The target was a DUF3574 domain-containing protein from Pantoea.

Target sequence: MMMQTTLWFDLPSSASSAAGWSQFAERDITPHFPSPLTIYDGRGPQGNRKVLVLLHPADRASSESINALRDKFKNRFATQPVTRIDSLVCAAL

Starting antibody Fv, numbered sequentially along each chain: VH: QVQLVQSGAEVKKPGASVKVSCKASGYTFTFYYMHWVRQAPGQGLEWMGNILPGTGYTNYAEKFKNRVTMTRDTSISTAYMELSRLRSDDTAVYYCARDTLSDDLLYWGQGTLVTVSS VL: DIVMTQSPLSLPVTPGEPASISCRSSQNLTEDGYETLLEWYLQKPGQSPQLLIYKISERASGVPDRFSGSGSGTDFTLKISRVEAEDVGVYYCFQAFQYPYTFGQGTKVEIK

Structure prediction before any mutation:
């Protein structure tokens, strides 16, 4: 059994370029989560939203890493809390 | 309480290698980047690179890229910096430093003096 | 590489008086919507560096309020409102905006 986690990263409306997001993804997302992941461009009520979907073991270490990532985004962008949605799944890699 | 304890001073000849260790305690070792910073005698601080212990992902300053290797052993919460083909101008104090969720270097090791003498 | 240039490089001070240290980056560190990763470190004689200021103006835990940071774009300043004897050492600015991360040359603050 694996966990699928979806994170909603709401970018502040003042973030007019993609460079800050690309840097966050390259320094903080990809190095921490080499497992399968996808980032979608989306839109939420507050504007642009990046949606991260990742597949990981259903364990404490993965969950702690995901929550630290949520806090790091809030610290970098000073925005609303990062929504986390977990689903327990059967997955074949 | 976060602590970073480094290995002891080293004396090396030109052309040799040195491996400095940094043992971490008081936090989840795998999540936070460990940085290596050096300081030659009477000189300023110089960032060498970093490693993310959870995955082993590294970033090296171009100046050191061909001579430095940063590794870790997560079972003993220890990071390593190895510098090869040593020259006299590699004589320096080498620091490990842990970052934070705010991307700053809050916690520093005590430093390791490496002396390279002919 | 981003070059961080500090001024002055040597700063003799009289205790109780203010001090100011300038740091200029070779490129803009400010981007709308993001925090600026500009920091100040103090290295007291014989010690490891210690974090004073992060995100331009945030004091690290335990740092007295006589230390303040400011700036934007390429120009940043550390101020000490009333220098004390324990404040002697070398002050470094530092950018974590892009790899490689770089320090300024250092400003030596000493009692005259």
């Amino acid at each position: 059994m694996m966990m699928q986690t979806t994170l909603w990263f709401d970018l502040p409306s003042s973030a007019s370029s993609a460079a800050g997001w690309s840097q966050f993804a390259e320094r903080d997302i990809t190095p921490h989560f080499p497992s399968p992941l996808t980032i979608y461009d989306g839109r939420g009520p507050q504007g642009n939203r990046k949606v991260l979907v990742l597949l990981h073991p259903a364990d404490r270490a993965s969950s702690e890493s995901i929550n630290a990532l949520r806090d790091k985004f809030k610290n970098r962008f000073a925005t609303q809390p990062v929504t986390r949605i977990d689903s327990l799944v059967c997955a074949a890699l | 309480q976060v602590q970073l304890v480094q290995s002891g001073a080293e004396v090396k000849k030109p052309g040799a290698s040195v491996k400095v260790s940094c043992k971490a305690s008081g936090y989840t070792f795998t999540f936070y980047y460990m940085h290596w910073v050096r300081q030659a005698p009477g000189q300023g601080l110089e960032w060498m690179g970093n490693i993310l212990p959870g995955t082993g992902y590294t970033n090296y300053a171009e100046k050191f890229k061909n001579r430095v290797t940063m590794t870790r052993d997560t079972s003993i919460s220890t990071a390593y910096m190895e510098l090869s083909r040593l020259r006299s101008d590699d004589t320096a104090v080498y620091y490990c430093a842990r970052d934070t969720l705010s991307d700053d270097l809050l916690y520093w090791g005590q430093g390791t003096l490496v002396t390279v003498s002919s | 590489d981003i070059v961080m240039t500090q001024s002055p490089l040597s700063l003799p001070v009289t205790p109780g008086e203010p001090a100011s240290i300038s740091c200029r980056s070779s490129q803009n560190l400010t981007e709308d919507g993001y925090e600026t990763l500009l920091e100040w470190y103090l290295q007291k004689p014989g010690q490891s560096p210690q974090l004073l200021i992060y995100k331009i103006s945030e004091r690290a835990s335990g740092v007295p309020d006589r230390f303040s940071g400011s700036g934007s774009g390429t120009d940043f300043t550390l101020k000490i409102s009333r220098v004390e004897a324990e404040d002697v050492g070398v002050y470094y600015c530092f950018q974590a905006f892009q790899y490689p991360y770089t320090f300024g040359q250092g400003t030596k603050v000493e009692i005259k």

All structures and binding effects described here came from computational prediction, not laboratory measurement.

## Variant 1

Introducing valine in place of heavy Leu52 and leucine in place of light Glu31 was predicted to raise binding. In heavy CDR2, valine kept leucine's contact with target His32 but no longer reached Pro31. In light CDR1, leucine gave up hydrogen bonds to target Ser17 and the Gly20 backbone, and only grazed the surface. Heavy Tyr33 and Leu101 gained packing against target His32 and Ala68, respectively. Neither replacement could be credited alone, and both were carried forward in the incumbent, the best design so far.

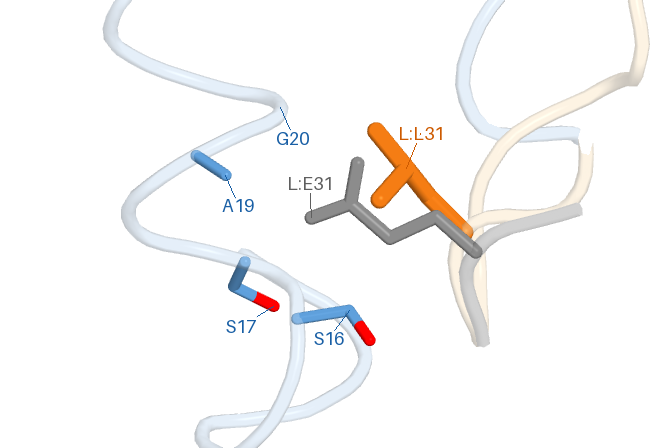
Leucine (orange) in place of light Glu31 (gray), with target Ser16, Ser17, Ala19 and Gly20 (blue). In every panel, a dashed line is a polar contact in that particular model; the discussion ignores those that don't recur across predictions.

## Variant 2

When phenylalanine was introduced in place of heavy Leu101, predicted binding weakened greatly. This CDR3 leucine had rested on the helix bearing target Ala68 and Lys72, with a backbone hydrogen bond to Asn75. Phenylalanine added contact with target Asp71 but lost that bond, while heavy Phe31 lost its hold on target His32 and Ala68. The rigid ring probably disturbed the surrounding fit, and leucine was retained.

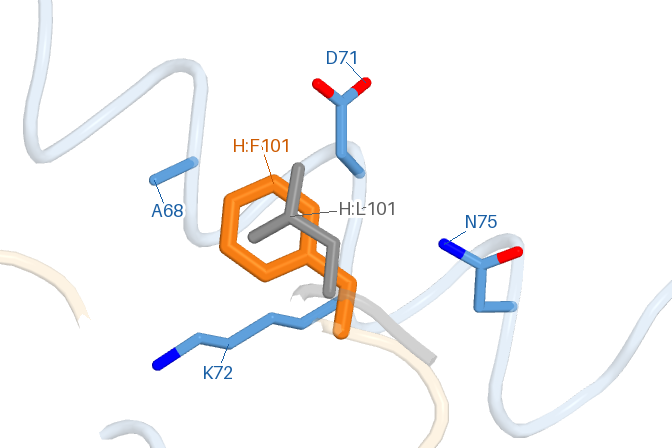
Phenylalanine in place of heavy Leu101, with target Ala68, Asp71, Lys72 and Asn75.

## Variant 3

Judged against the incumbent, isoleucine in place of heavy Val52, tryptophan in place of heavy Leu101 and threonine in place of heavy Ser102 conferred greatly diminished predicted binding. Isoleucine still met target His32, and threonine packed against Asn75. Tryptophan, however, lost contact with target Lys72, and both it and light Lys55 lacked the former hydrogen bonds to Asn75. Although not isolated here, tryptophan's behavior echoed phenylalanine's, suggesting little room for an aromatic ring. The variant was discarded.

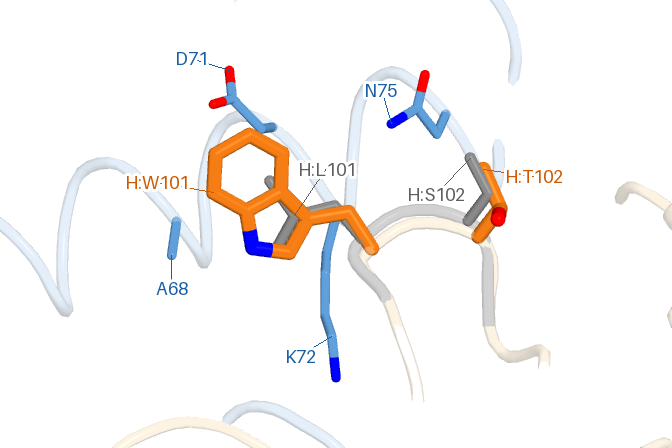
Tryptophan and threonine in place of heavy Leu101 and Ser102, with target Ala68, Asp71, Lys72 and Asn75.

## Variant 4

In silico, isoleucine in place of heavy Val52, glutamine in place of heavy Asp103 and serine in place of light Tyr101 sharply lowered predicted affinity. Asp103, in heavy CDR3, had formed salt bridges with target Lys72 and Arg76, and Tyr101, in light CDR3, had hydrogen-bonded to Arg27. The variant could not be placed reliably on the target, so its contacts offered no explanation. The incumbent stood.

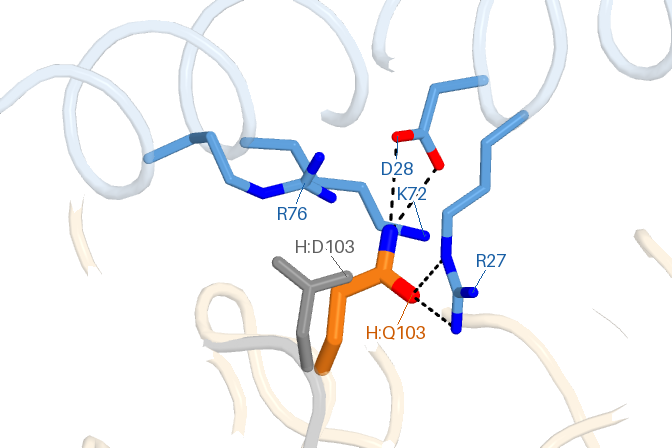
Glutamine in place of heavy Asp103, with target Arg27, Asp28, Lys72 and Arg76.

## Variant 5

Glutamine in place of heavy Asp103, alone, gave a predicted loss of affinity. The neutral amide turned an unfavorable approach to target Asp28 into a hydrogen bond, but surrendered the salt bridges to Lys72 and Arg76. Heavy Leu101 also lost its bond to target Asn75. Attraction to the basic residues apparently outweighed the nearby repulsion, and aspartate stayed.

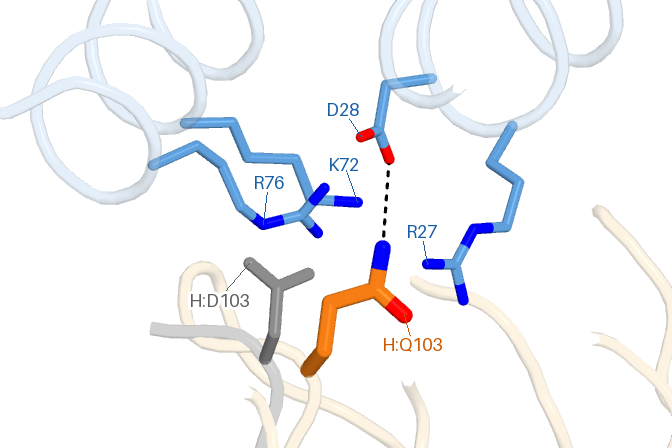
Glutamine as the sole replacement, in place of heavy Asp103, with target Arg27, Asp28, Lys72 and Arg76.

## Variant 6

Introducing serine in place of heavy Thr28, histidine in place of heavy Tyr57 and lysine in place of heavy Leu106 was predicted to raise binding. In CDR1, serine merely brushed target Glu64, as threonine had. In CDR2, histidine took over tyrosine's packing on target Pro31. Neither residue at CDR3 position 106 made lasting contact. These interactions did not explain the gain, and all three replacements entered the incumbent.

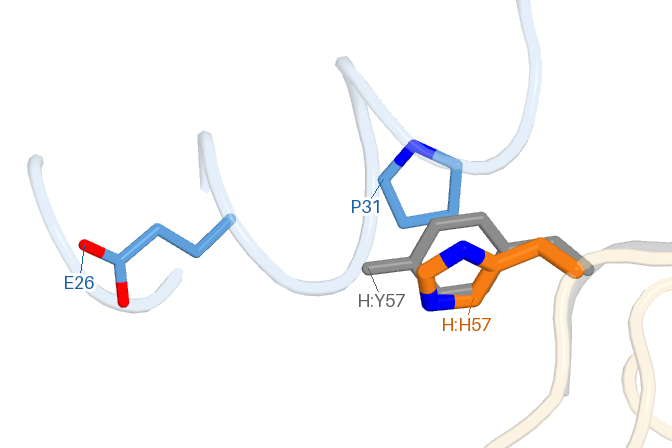
Histidine in place of heavy Tyr57, with target Glu26 and Pro31.

## Variant 7

With histidine introduced in place of heavy Tyr33 and arginine in place of light Glu35, predicted binding weakened. The CDR1 tyrosine had packed on target His32 while hydrogen-bonding to the Arg27 backbone; the shorter histidine made only a hydrogen bond to His32. Arginine preserved glutamate's contacts in light CDR1, but brought positive charge near target Arg76. Either replacement could have been responsible, and neither was kept.

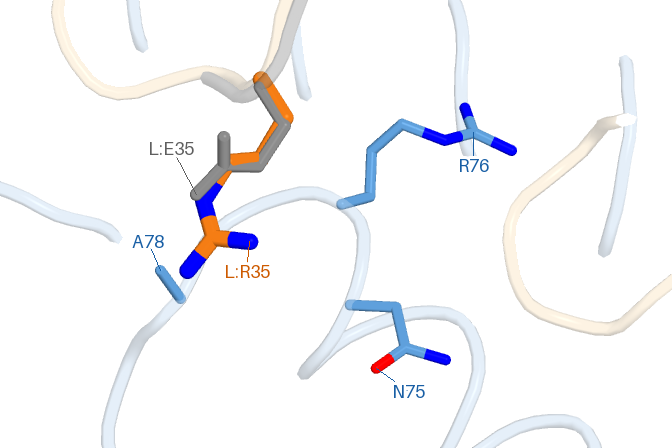
Arginine in place of light Glu35, with target Asn75, Arg76 and Ala78.

## Variant 8

Against the incumbent, asparagine in place of heavy Tyr33 conferred greatly diminished predicted binding. Like histidine, it hydrogen-bonded to target His32 and lost the bond to Arg27. Heavy Phe31 also came away from target His32 and Ser65. Tyrosine's reach and broad ring evidently supplied what a small polar side chain could not, and it was retained.

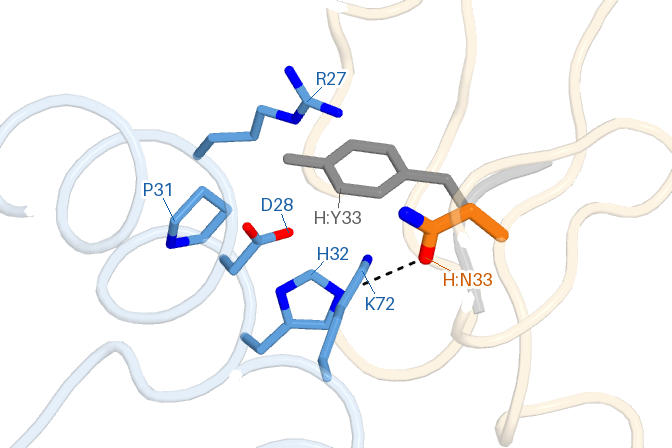
Asparagine in place of heavy Tyr33, with target Arg27, Asp28, Pro31, His32 and Lys72.

## Variant 9

In silico, alanine in place of light Glu35 raised predicted affinity. The hydrogen bond to target Arg76 joined backbone to backbone, so it survived, as did packing on that residue. Contact with target Ala78 disappeared, along with light Tyr34's bonds to the Ser17 and Trp21 backbones. Meanwhile heavy Phe31 reached target Phe33, and light Leu31 and Asp32 settled against Ala19 and Ser14, respectively. Removing a long, charged side chain perhaps allowed a closer fit. Alanine joined the incumbent.

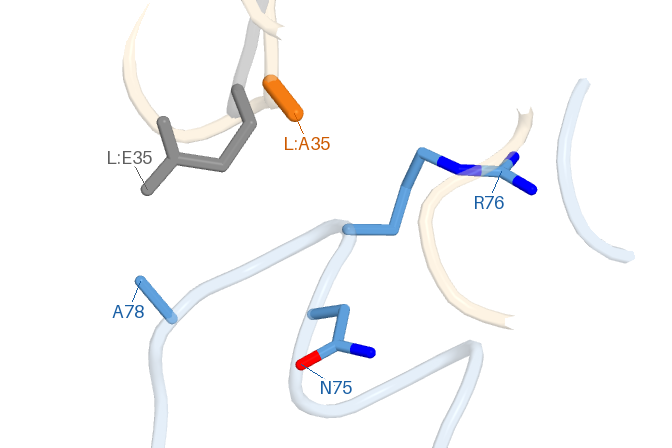
Alanine in place of light Glu35, with target Asn75, Arg76 and Ala78.

## Variant 10

Methionine in place of heavy Thr55, with glutamate in place of light Tyr101, gave a predicted loss of affinity. The CDR2 threonine had hydrogen-bonded to the backbone of target Pro31 and packed on His32 and Pro34. Methionine, lacking a hydroxyl, lay against target Phe33, Ser62 and Ser65 instead. Glutamate exchanged tyrosine's packing and hydrogen bond for a salt bridge with target Arg27. The heavy chain appeared to shift, gaining bonds to target Glu64 while its Phe31 left target His32. Both replacements were dropped.

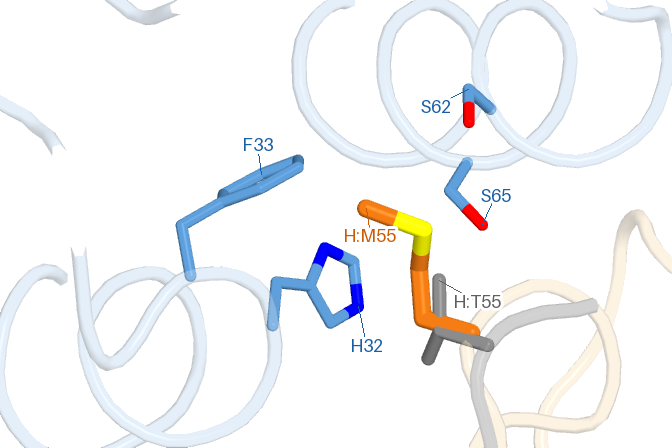
Methionine in place of heavy Thr55, with the old binder overlaid on the new pose and target His32, Phe33, Ser62 and Ser65 shown.

## Variant 11

Introducing isoleucine in place of light Tyr99 was predicted to leave binding essentially intact. This CDR3 position lost its packing on target Arg27, as did light Tyr101, while light Phe97 gained packing on target Gln23. The ring at position 99 therefore seemed dispensable, but without an improvement the incumbent stood.

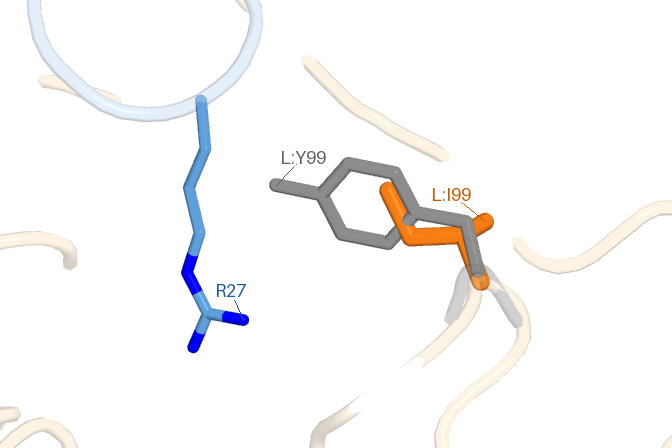
Isoleucine in place of light Tyr99, with target Arg27.

## Variant 12

When glutamates were introduced in place of heavy Asp103 and light Gly33, predicted binding weakened. Glutamate at heavy 103 kept the charge but made no persistent target contact, suggesting that the salt bridges depended on aspartate's length. In light CDR1, glutamate packed on target Pro12 and Ser17, where glycine had only skimmed the surface. Its effect could not be separated, and neither replacement was kept.

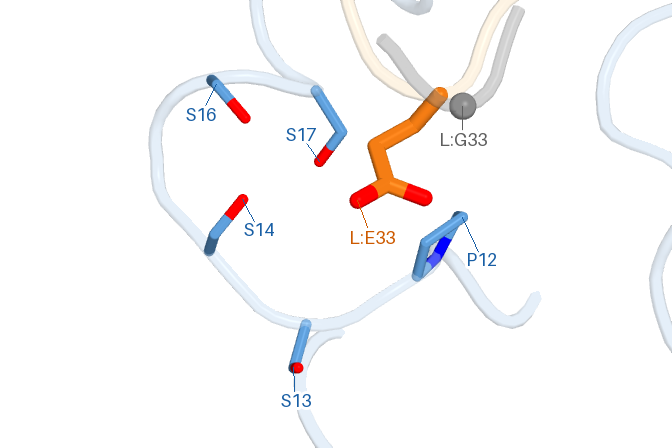
Glutamate in place of light Gly33, with target Pro12, Ser13, Ser14, Ser16 and Ser17.

## Variant 13

Judged against the incumbent, glutamate in place of light Asp32 conferred little change in predicted binding. This CDR1 residue kept its packing and backbone hydrogen bond at target loop residue Ser14, though the bond to Ser16 was lost. Reliance on the backbone may have made side-chain length unimportant. Aspartate remained.

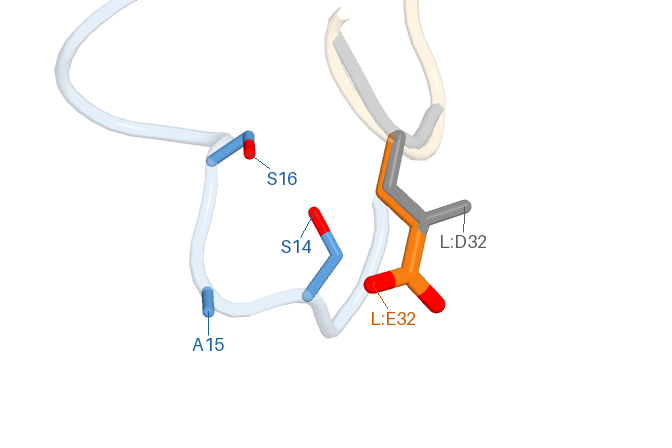
Glutamate in place of light Asp32, with target Ser14, Ala15 and Ser16.

## Variant 14

In silico, phenylalanine in place of light Tyr34 and glycine in place of light Ala35 lowered predicted affinity. Phenylalanine still packed on target Gly20 and Phe77 but, without the hydroxyl, lost tyrosine's hydrogen bonds to Gln23 and Arg76. Glycine lost the backbone bond and most contact with target Arg76, possibly through greater flexibility. Both replacements thus loosened the hold on that arginine, and both were discarded.

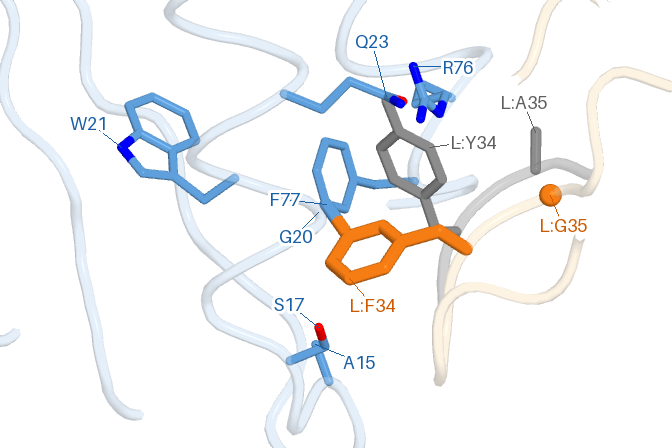
Phenylalanine and glycine in place of light Tyr34 and Ala35, with target residues including Gly20, Gln23, Arg76 and Phe77.

## Variant 15

Glutamine in place of heavy Tyr33, isoleucine in place of light Leu37 and proline in place of light Ala96 gave a large predicted loss of affinity. Isoleucine preserved packing on target Arg76, and proline preserved the light CDR3 backbone bond to Arg27. Glutamine touched target His32 but lost tyrosine's bond to Arg27. The earlier results at heavy 33 made glutamine the likeliest cause, although it was not isolated. The incumbent stood.

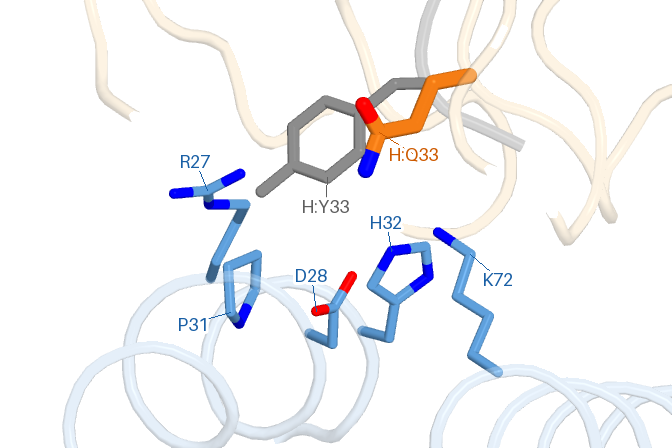
Glutamine in place of heavy Tyr33, with target Arg27, Asp28, Pro31, His32 and Lys72.

## What the predictions favored

The best design was variant 9, with a confidently modelled interface and far better predicted binding than the starting antibody. It carried heavy Ser28, Val52, His57 and Lys106, and light Leu31 and Ala35.

Final sequence: VH: QVQLVQSGAEVKKPGASVKVSCKASGYSFTFYYMHWVRQAPGQGLEWMGNIVPGTGHTNYAEKFKNRVTMTRDTSISTAYMELSRLRSDDTAVYYCARDTLSDDLKYWGQGTLVTVSS VL: DIVMTQSPLSLPVTPGEPASISCRSSQNLTLDGYATLLEWYLQKPGQSPQLLIYKISERASGVPDRFSGSGSGTDFTLKISRVEAEDVGVYYCFQAFQYPYTFGQGTKVEIK

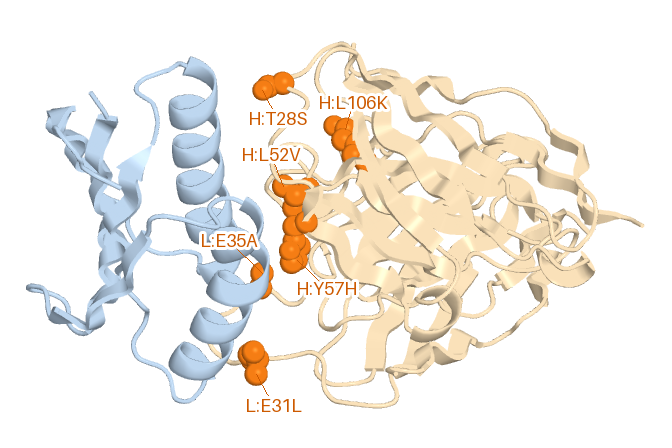
The final complex, with the target pale blue, the binder pale orange and side chains differing from the start as orange spheres.

The predictions favored a binder that held the target around both Arg27 to His32 and Ala68 to Phe77. The first region suited tyrosine at heavy 33, spanning target Arg27 and His32, supported by the ring of heavy Phe31. Heavy Thr55 and light Tyr101 added hydrogen bonds, though neither was tested alone. The second region suited an aliphatic leucine at heavy 101 and a short, acidic aspartate at heavy 103, facing target Lys72 and Arg76. It also favored alanine at light 35, beside the hydrogen-bonding light Tyr34. Light positions 32 and 99 each tolerated the replacement tried.

The predictions argued against aromatic bulk at heavy 101, shorter polar residues at heavy 33, neutralizing or lengthening heavy Asp103, and removing light Tyr34's hydroxyl together with light Ala35's methyl group.